Q: The target is a putative kanamycin biosynthetic protein: MSRLTHISAPEGVAPATAYTHVVMGTGRFVAISGQLALDEDGKLVGEGDAAAQAHQVFENLRRCLTAAGATFDDVVKLTYFVTDMAHMRAIRGARDAFLDPERLPASSAVQVGALVAPEYLMEIEAFAVVAE

The starting minibinder has 93 residues: GSIELLRDGSFFLYSPKKINAFKGMPPGTKIRILIRVTENGVNPNALKNFSEEALEEIIKRLEEAARELKDPKQRERARKAARIAREVLERRR

A model of the two together, with the target as the first chain:
Amino acid sequence: MSRLTHISAPEGVAPATAYTHVVMGTGRFVAISGQLALDEDGKLVGEGDAAAQAHQVFENLRRCLTAAGATFDDVVKLTYFVTDMAHMRAIRGARDAFLDPERLPASSAVQVGALVAPEYLMEIEAFAVVAE
Amino acid sequence: GSIELLRDGSFFLYSPKKINAFKGMPPGTKIRILIRVTENGVNPNALKNFSEEALEEIIKRLEEAARELKDPKQRERARKAARIAREVLERRR
């Protein structure tokens, strides 16, 4: 069972709806390399399709978490790297398909100048803490 | 299976095969879709980018879950999620 503590809107900090301000816990630290919209054969899923790419990226994150004995409920932080901030709409839709809206992780969303190749519209990394 | 139970009683429901999942893209992008079902059903924001084909498949699978899951609470969650998904689909028509 996840033992993360979620603290929303600490005193003096503006409220948020798309993330939790602070997520903390103790246990086994898990870092997941930034995921791209690649299937198990290394082929791009959803060329030109931010919604399809986002869904595949979250599925890849889910599989990485499973390999670590974790679920999205153990994730403390997501970082979204996008080539265009408009892709965040698709990313939030995919996030909402995978995550519990009552326990969102902390997050950062930033637009970058480039990812490893131009067909990748996003890269998403995760950190989790799994209670012992 | 098409259902994965989670520790808190929520579950993932996913399509049994790859489908044309997202509206606004040319046919040919097929993925296996997944949604999380909680005590509040399904987040309607997760559904807004899905194609009609994907929503119809999700509804079908949720209604099957509402009949077949052993836990009455999980059956009710599936029913609630199906109602939400039907509402999303109806607004498009």

Where does it sit?

A: Mainly against target helices bearing Ala51, Ala52, His55, Arg62 and Asp96 to Phe98, and beside acidic residues such as Asp49 and Asp73. Every structure and effect on binding here is computed, not measured. Each mutant is built on the incumbent, the best binder so far, and only substitutions that beat it carry forward.

Q: What does Phe22Tyr/Met25Asp do?

A: Binder Phe22 rests on target Ala51, Ala52 and His55, and Met25 on target Asp49. Predicted affinity decreases sharply, with no reliable pose. The hydroxyl may suit the alanine patch poorly, and Asp25 may repel Asp49.

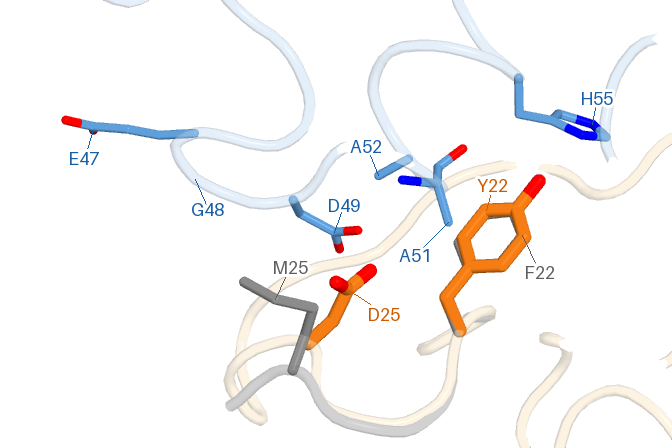
Phe22Tyr/Met25Asp overlaid on the earlier pose, with old side chains gray, new ones orange, and target residues, including Asp49 and His55, blue. In every panel, a dashed line is a polar contact in that particular model; only those that persist from model to model count as bonds in the text.

Q: And Glu4Phe/Asn45Leu/Asn49Arg?

A: Glu4 salt-bridges target Arg62, Asn45 hydrogen-bonds target Asp96, and Asn49 grazes target Arg89. The mutant is predicted to be strongly deleterious. Its placement is uncertain, perhaps because hydrophobic side chains cannot replace those polar bonds.

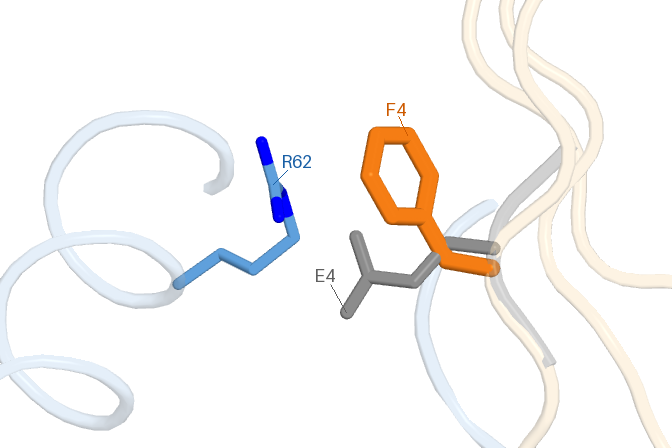
Glu4Phe on the earlier pose, beside target Arg62.

Q: What about Glu4Ala/Arg7Lys/Phe12Leu?

A: Glu4 pairs with target Arg62, Arg7 contacts target Met1, Thr71 and Asp74, and Phe12 lies against target Arg62 and Phe98. The modelled interaction gets much weaker, without a settled pose. Losing both a salt bridge and aromatic packing could explain it.

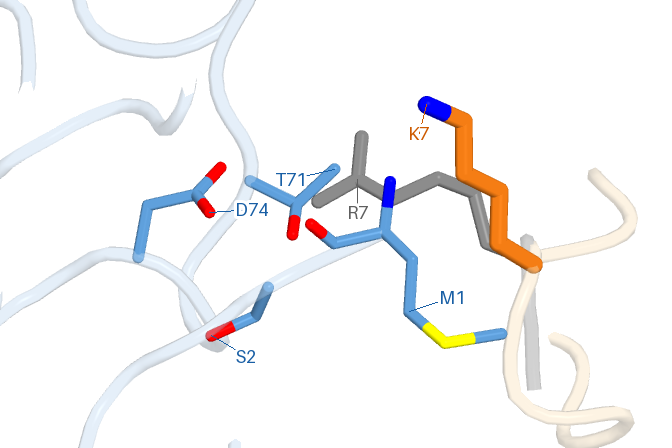
Arg7Lys on the earlier pose, near target Thr71 and Asp74.

Q: Phe12Tyr/Glu39Lys?

A: Phe12 touches target Arg62 and Phe98, while Glu39 has no steady partner. Predicted affinity increases, making this the incumbent. Tyr12 keeps the packing and hydrogen-bonds the Phe98 backbone. Lys39 salt-bridges target Glu102, which binder Asn40 now hydrogen-bonds. Both the hydroxyl and the charge reversal plausibly help.

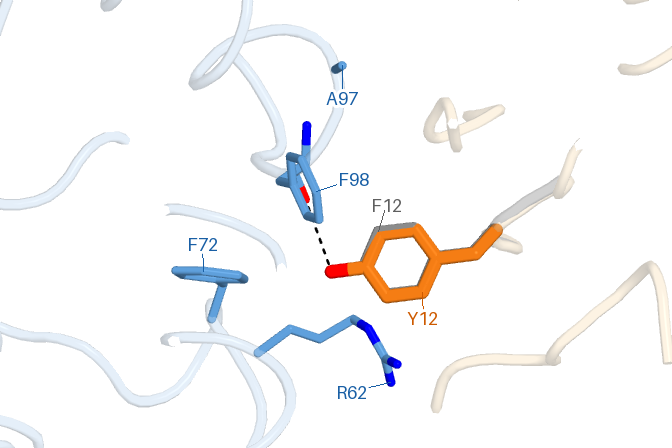
Phe12Tyr with target Arg62 and Phe98.

Q: How does Phe22Arg/Asn40Gln/Ala46Asn fare?

A: Phe22 covers the target's alanine patch, Asn40 bonds to target Glu102, and Ala46 nestles against target Asp96 and Ala97. The mutant is far less likely to bind, by the model, and lacks a dependable pose. Charge on the patch or crowding at 46 may be responsible.

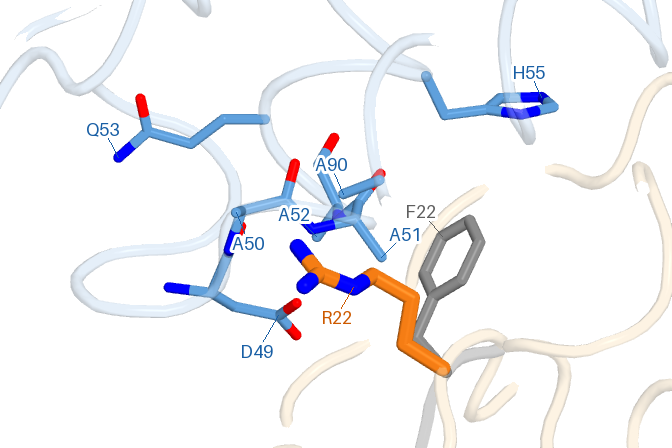
Phe22Arg on the earlier pose, by target Ala51, Ala52 and His55.

Q: Tyr12Asn/Ile31Thr?

A: Tyr12 engages target Arg62 and Phe98, and Ile31 meets target Val45, His55 and Gln56. The pair is predicted to impair binding severely. No clear pose emerges; smaller polar residues probably sacrifice packing.

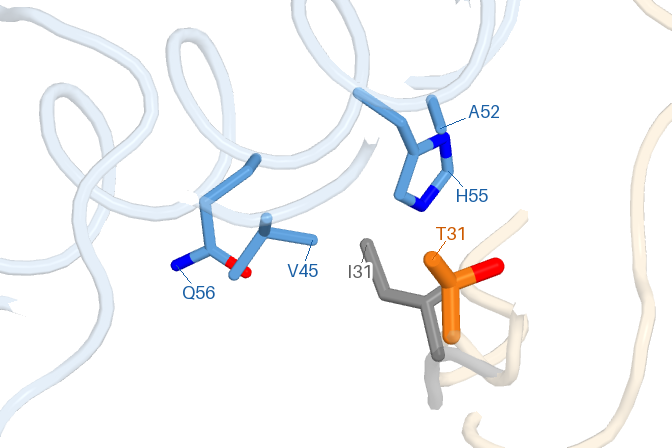
Ile31Thr on the earlier pose, near target Val45, His55 and Gln56.

Q: What happens with Phe22Trp/Pro26Thr?

A: Phe22 sits on target Ala51, Ala52 and His55, and Pro26 brushes target Glu47 to Asp49. Predicted affinity decreases. Trp22 keeps the same partners and Thr26 stays peripheral, so the contacts leave this unexplained.

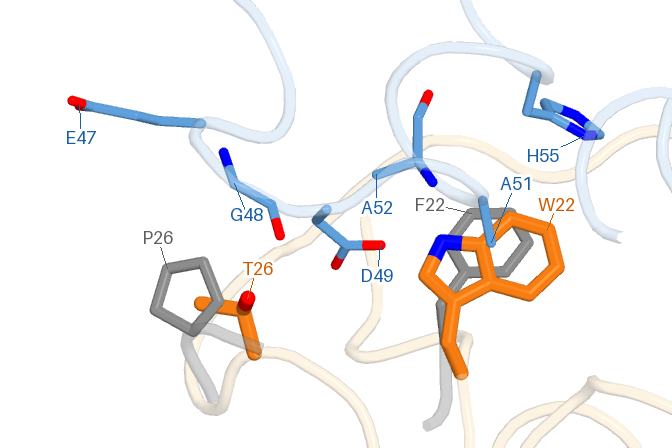
Phe22Trp/Pro26Thr with target Asp49, Ala52 and His55.

Q: Phe22Ile/Arg36Asn/Asn45Ser?

A: Phe22 covers the alanine patch and Asn45 bonds to target Asp96. Arg36 salt-bridges target Asp73 and runs along target Ala97 to Asp100. The modelled interaction gets far weaker, with no trustworthy pose. The shorter side chains may not reach their partners.

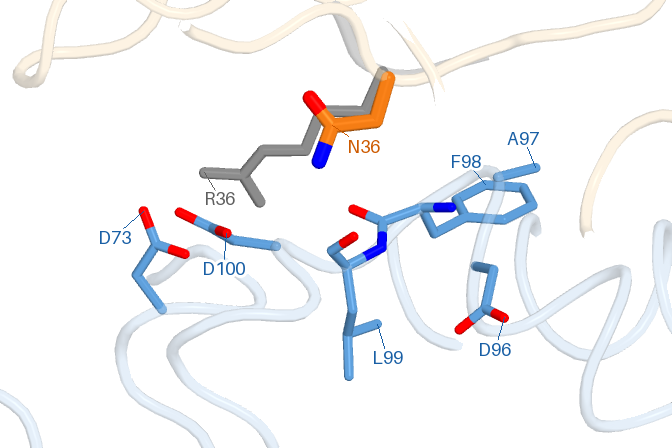
Arg36Asn on the earlier pose, near target Asp73 and Phe98.

Q: And Leu34Ile/Asn43His/Ala46Ser?

A: Leu34 contacts target His55 and Phe98, Asn43 hydrogen-bonds target Asp96, and Ala46 touches target Asp96 and Ala97. This is predicted to be deleterious. Ile34 and Ser46 retain their contacts, while His43 leans on target Asp96 and Pro101 without the hydrogen bond, a possible cause.

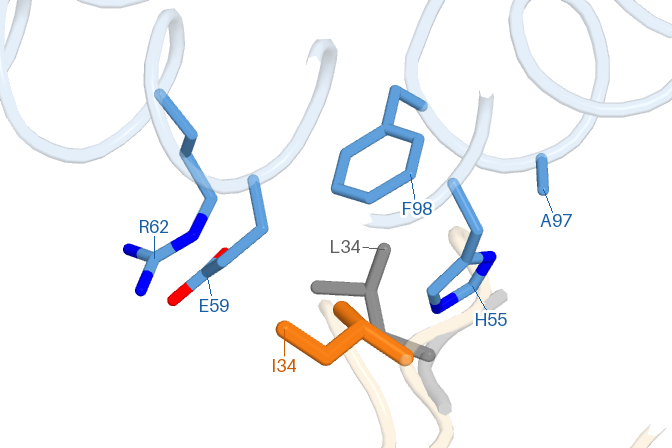
Leu34Ile with target His55 and Phe98.

Q: Ile31Asn/Ala46Trp/Phe50His?

A: Ile31 lies against target His55, which Phe50 skims, and Ala46 against target Asp96 and Ala97. Predicted affinity decreases steeply, leaving the pose unresolved. Tryptophan may not fit alanine's space, and Asn31 likely gives up hydrophobic contact.

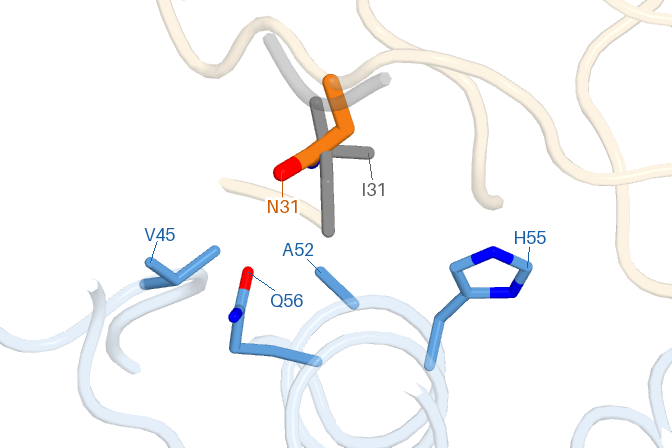
Ile31Asn on the earlier pose, beside target Val45 and His55.

Q: What of Arg7Glu/Met25Lys/Asn45Tyr?

A: Arg7 pairs with target Asp74, Met25 grazes target Gly48 and Asp49, and Asn45 bonds to target Asp96. The mutant is predicted to be neutral, so the incumbent stays. Glu7 and Lys25 hydrogen-bond the backbones of target Met1 and Gly48 respectively, while Tyr45 makes only glancing contact. Gains may offset losses.

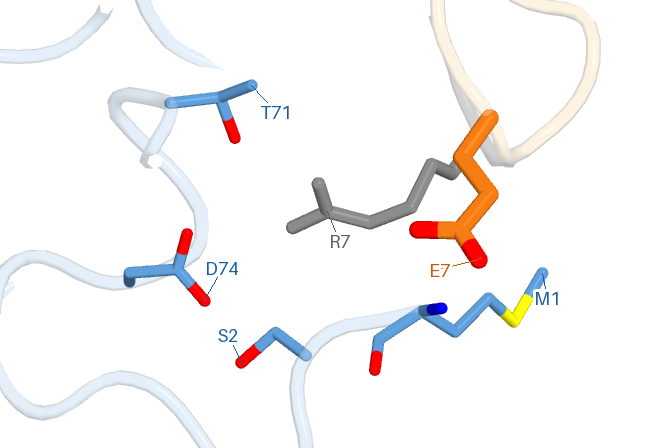
Arg7Glu with target Met1 and Asp74.

Q: Ile33Lys/Leu34Phe/Lys39Arg?

A: Ile33 touches target His55, Leu34 target His55 and Phe98, and Lys39 target Glu102. By the model, this mutant is much less likely to bind and cannot be placed confidently. Charge at 33 or bulk at 34 may disrupt the fit.

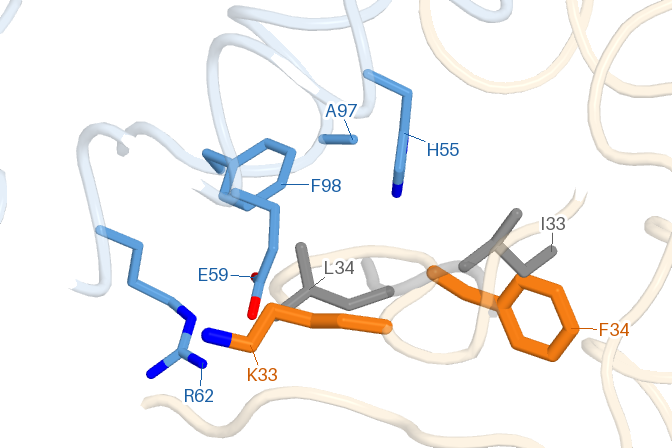
Ile33Lys/Leu34Phe on the earlier pose, near target His55 and Phe98.

Q: How about Leu6Ile/Asn45Asp/Lys48Tyr?

A: Leu6 skims target Thr71, Asn45 bonds to target Asp96, and Lys48 brushes target Arg89. The modelled interaction gets weaker. Ile6 settles against Thr71 and Tyr48 has no steady partner. Asp45 puts negative charge beside Asp96, suggesting repulsion.

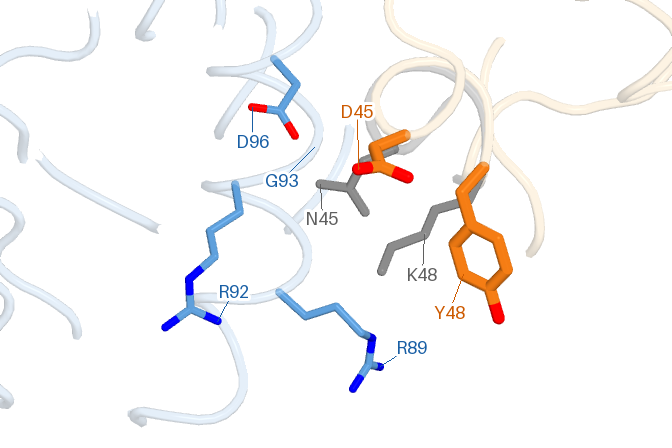
Asn45Asp/Lys48Tyr with target Arg89 and Asp96.

Q: Asp8Asn/Leu34Gly/Ile35Leu?

A: Asp8 lies near target Asp73 and Asp100, Leu34 contacts target His55 and Phe98, and Ile35 hardly reaches target Ala97. The mutant is predicted to be beneficial and becomes the incumbent. Asn8 hydrogen-bonds Asp73, probably relieving repulsion, and Leu35 packs against Ala97. Gly34 loses Phe98 but keeps its backbone bond to His55. It may make room for binder Tyr14, which now bonds to target Glu59.

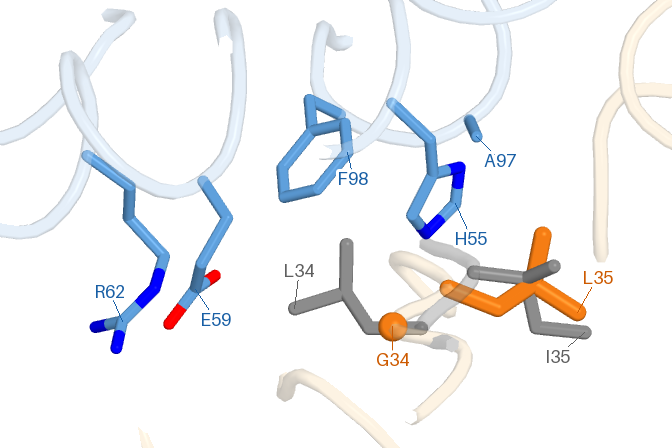
Leu34Gly/Ile35Leu with target His55, Glu59 and Ala97.

Q: And Met25Ser/Pro27Lys/Arg36Lys?

A: Met25 and Pro27 now lack steady partners, while Arg36 holds target Asp73 and Ala97 to Leu99. This is predicted to improve binding and takes over as incumbent. Lys36 preserves those contacts and Lys27 stays free. Ser25 hydrogen-bonds target Asp49, a plausible source of the gain.

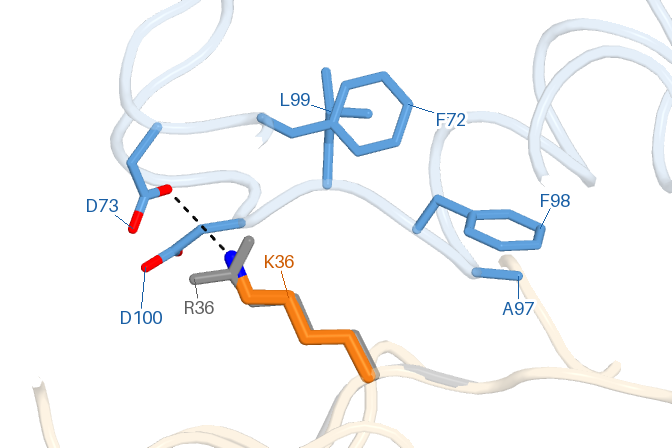
Arg36Lys with target Asp73 and Phe98.

Q: Arg32Ser/Lys36Trp/Ala46Arg?

A: Arg32 grazes target His55, Lys36 pairs with target Asp73, and Ala46 abuts target Asp96 and Ala97. Predicted affinity decreases greatly, and no pose is convincing. Tryptophan cannot supply the salt bridge, and Arg46 may be too large.

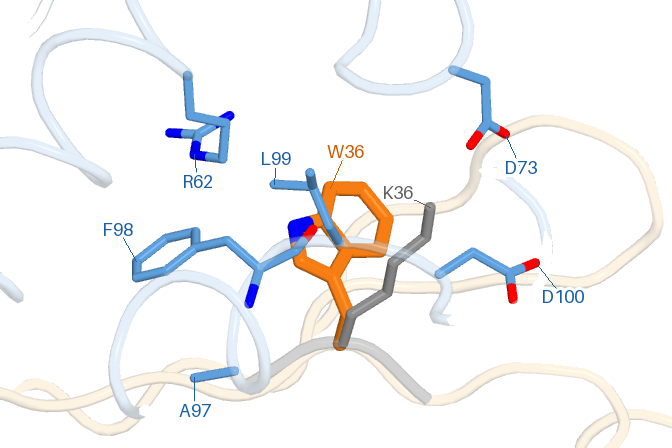
Lys36Trp on the earlier pose, near target Asp73 and Phe98.

Q: What does Phe22Lys/Ser25Asp/Lys36Arg do?

A: Phe22 covers the alanine patch, Ser25 bonds to target Asp49, and Lys36 pairs with target Asp73. The modelled interaction gets much weaker. Lys22 leaves the patch and Asp25 loses the bond, although binder Thr29 gains contacts nearby. Arg36 keeps the salt bridge, so the other substitutions are likelier causes.

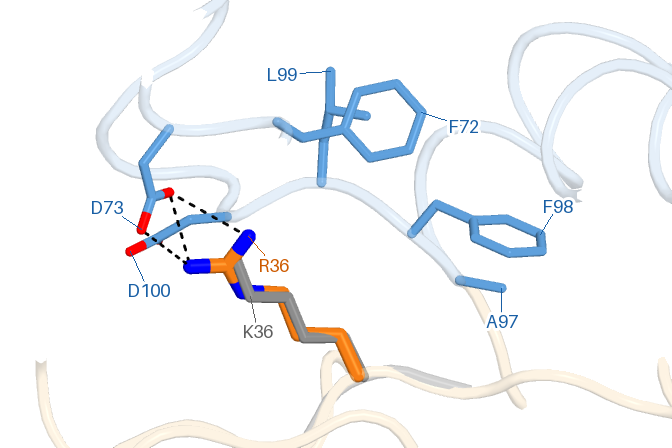
Lys36Arg with target Asp73 and Asp100.

Q: Asn8Asp/Leu35Arg/Lys39Gln?

A: The old residues contact target Asp73, Ala97 and Glu102 respectively. The mutant is predicted to be highly deleterious, with its pose in doubt. It probably restores repulsion, puts charge on a nonpolar spot and removes a salt bridge.

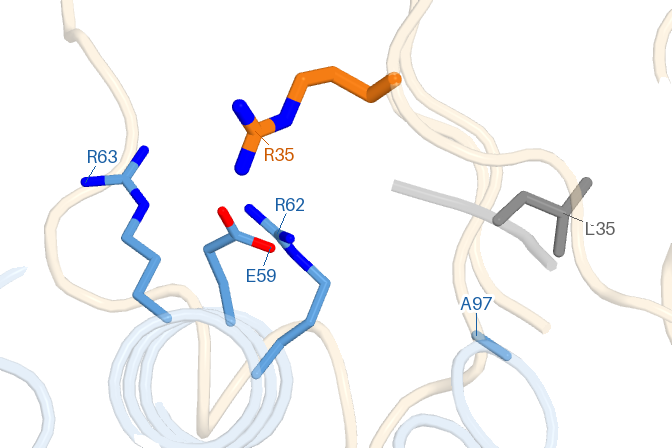
Leu35Arg on the earlier pose, near target Arg62 and Ala97.

Q: And Tyr12Phe/Leu35Ile?

A: Tyr12 lies on target Arg62 and Phe98, bonding to the latter's backbone, and Leu35 on target Ala97. Predicted affinity decreases. Phe12 still packs but lacks that bond, Ile35 only skims Ala97, and binder Asn8 loses its bond to target Asp73. Any of these losses could contribute.

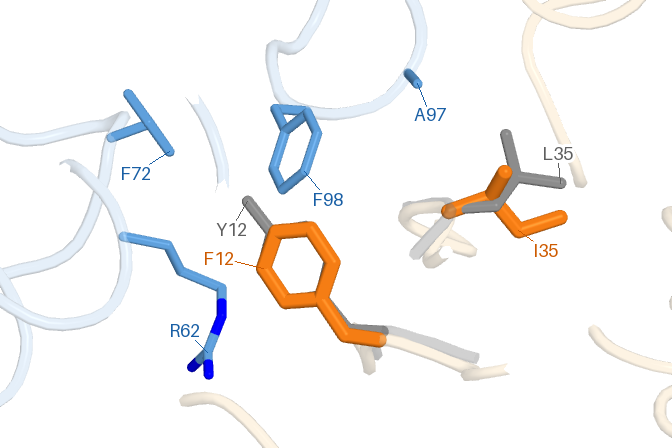
Tyr12Phe/Leu35Ile with target Arg62, Ala97 and Phe98.

Q: Which design is best overall?

A: The one combining Phe12Tyr/Glu39Lys, Asp8Asn/Leu34Gly/Ile35Leu and Met25Ser/Pro27Lys/Arg36Lys. Its interface is confidently modelled, and it is predicted to bind far better than the start: GSIELLRNGSFYLYSPKKINAFKGSPKGTKIRIGLKVTKNGVNPNALKNFSEEALEEIIKRLEEAARELKDPKQRERARKAARIAREVLERRR

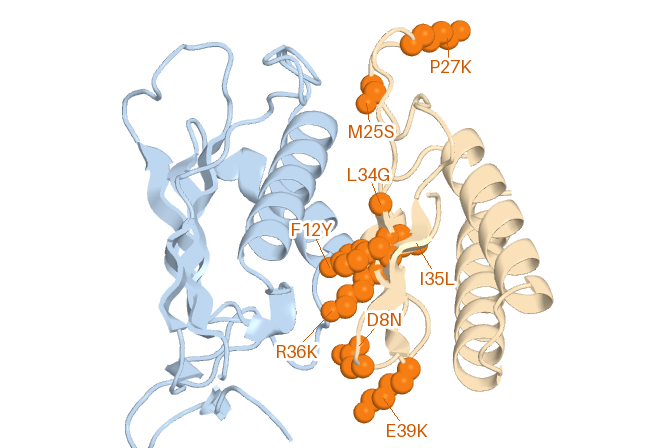
The final complex, with the target pale blue, the binder pale orange, and side chains that differ from the start as orange spheres.

Q: What does this target want from a binder?

A: The predictions favor nonpolar packing bordered by matched polar groups, though grouped substitutions make individual preferences inferences. Binder Phe22 and Ile31 cover the target's Ala52 and His55 region, Tyr12 gives target Phe98 both a ring and a hydroxyl, and Leu35 and small Ala46 fit against target Ala97. Position 34 bonds through its backbone, so glycine suffices.

The target's acidic residues favor hydrogen-bond donors or positive charge from the binder: Ser25 for Asp49, Tyr14 for Glu59, Asn8 and a long basic side chain at 36 for Asp73, and Lys39 and Asn40 for Glu102. Binder Glu4 complements target Arg62.

The predictions disfavor acidic residues at binder positions 8, 25 and 45, replacing Phe22, polar residues at 31 or 35, and bulk at 34 or 46.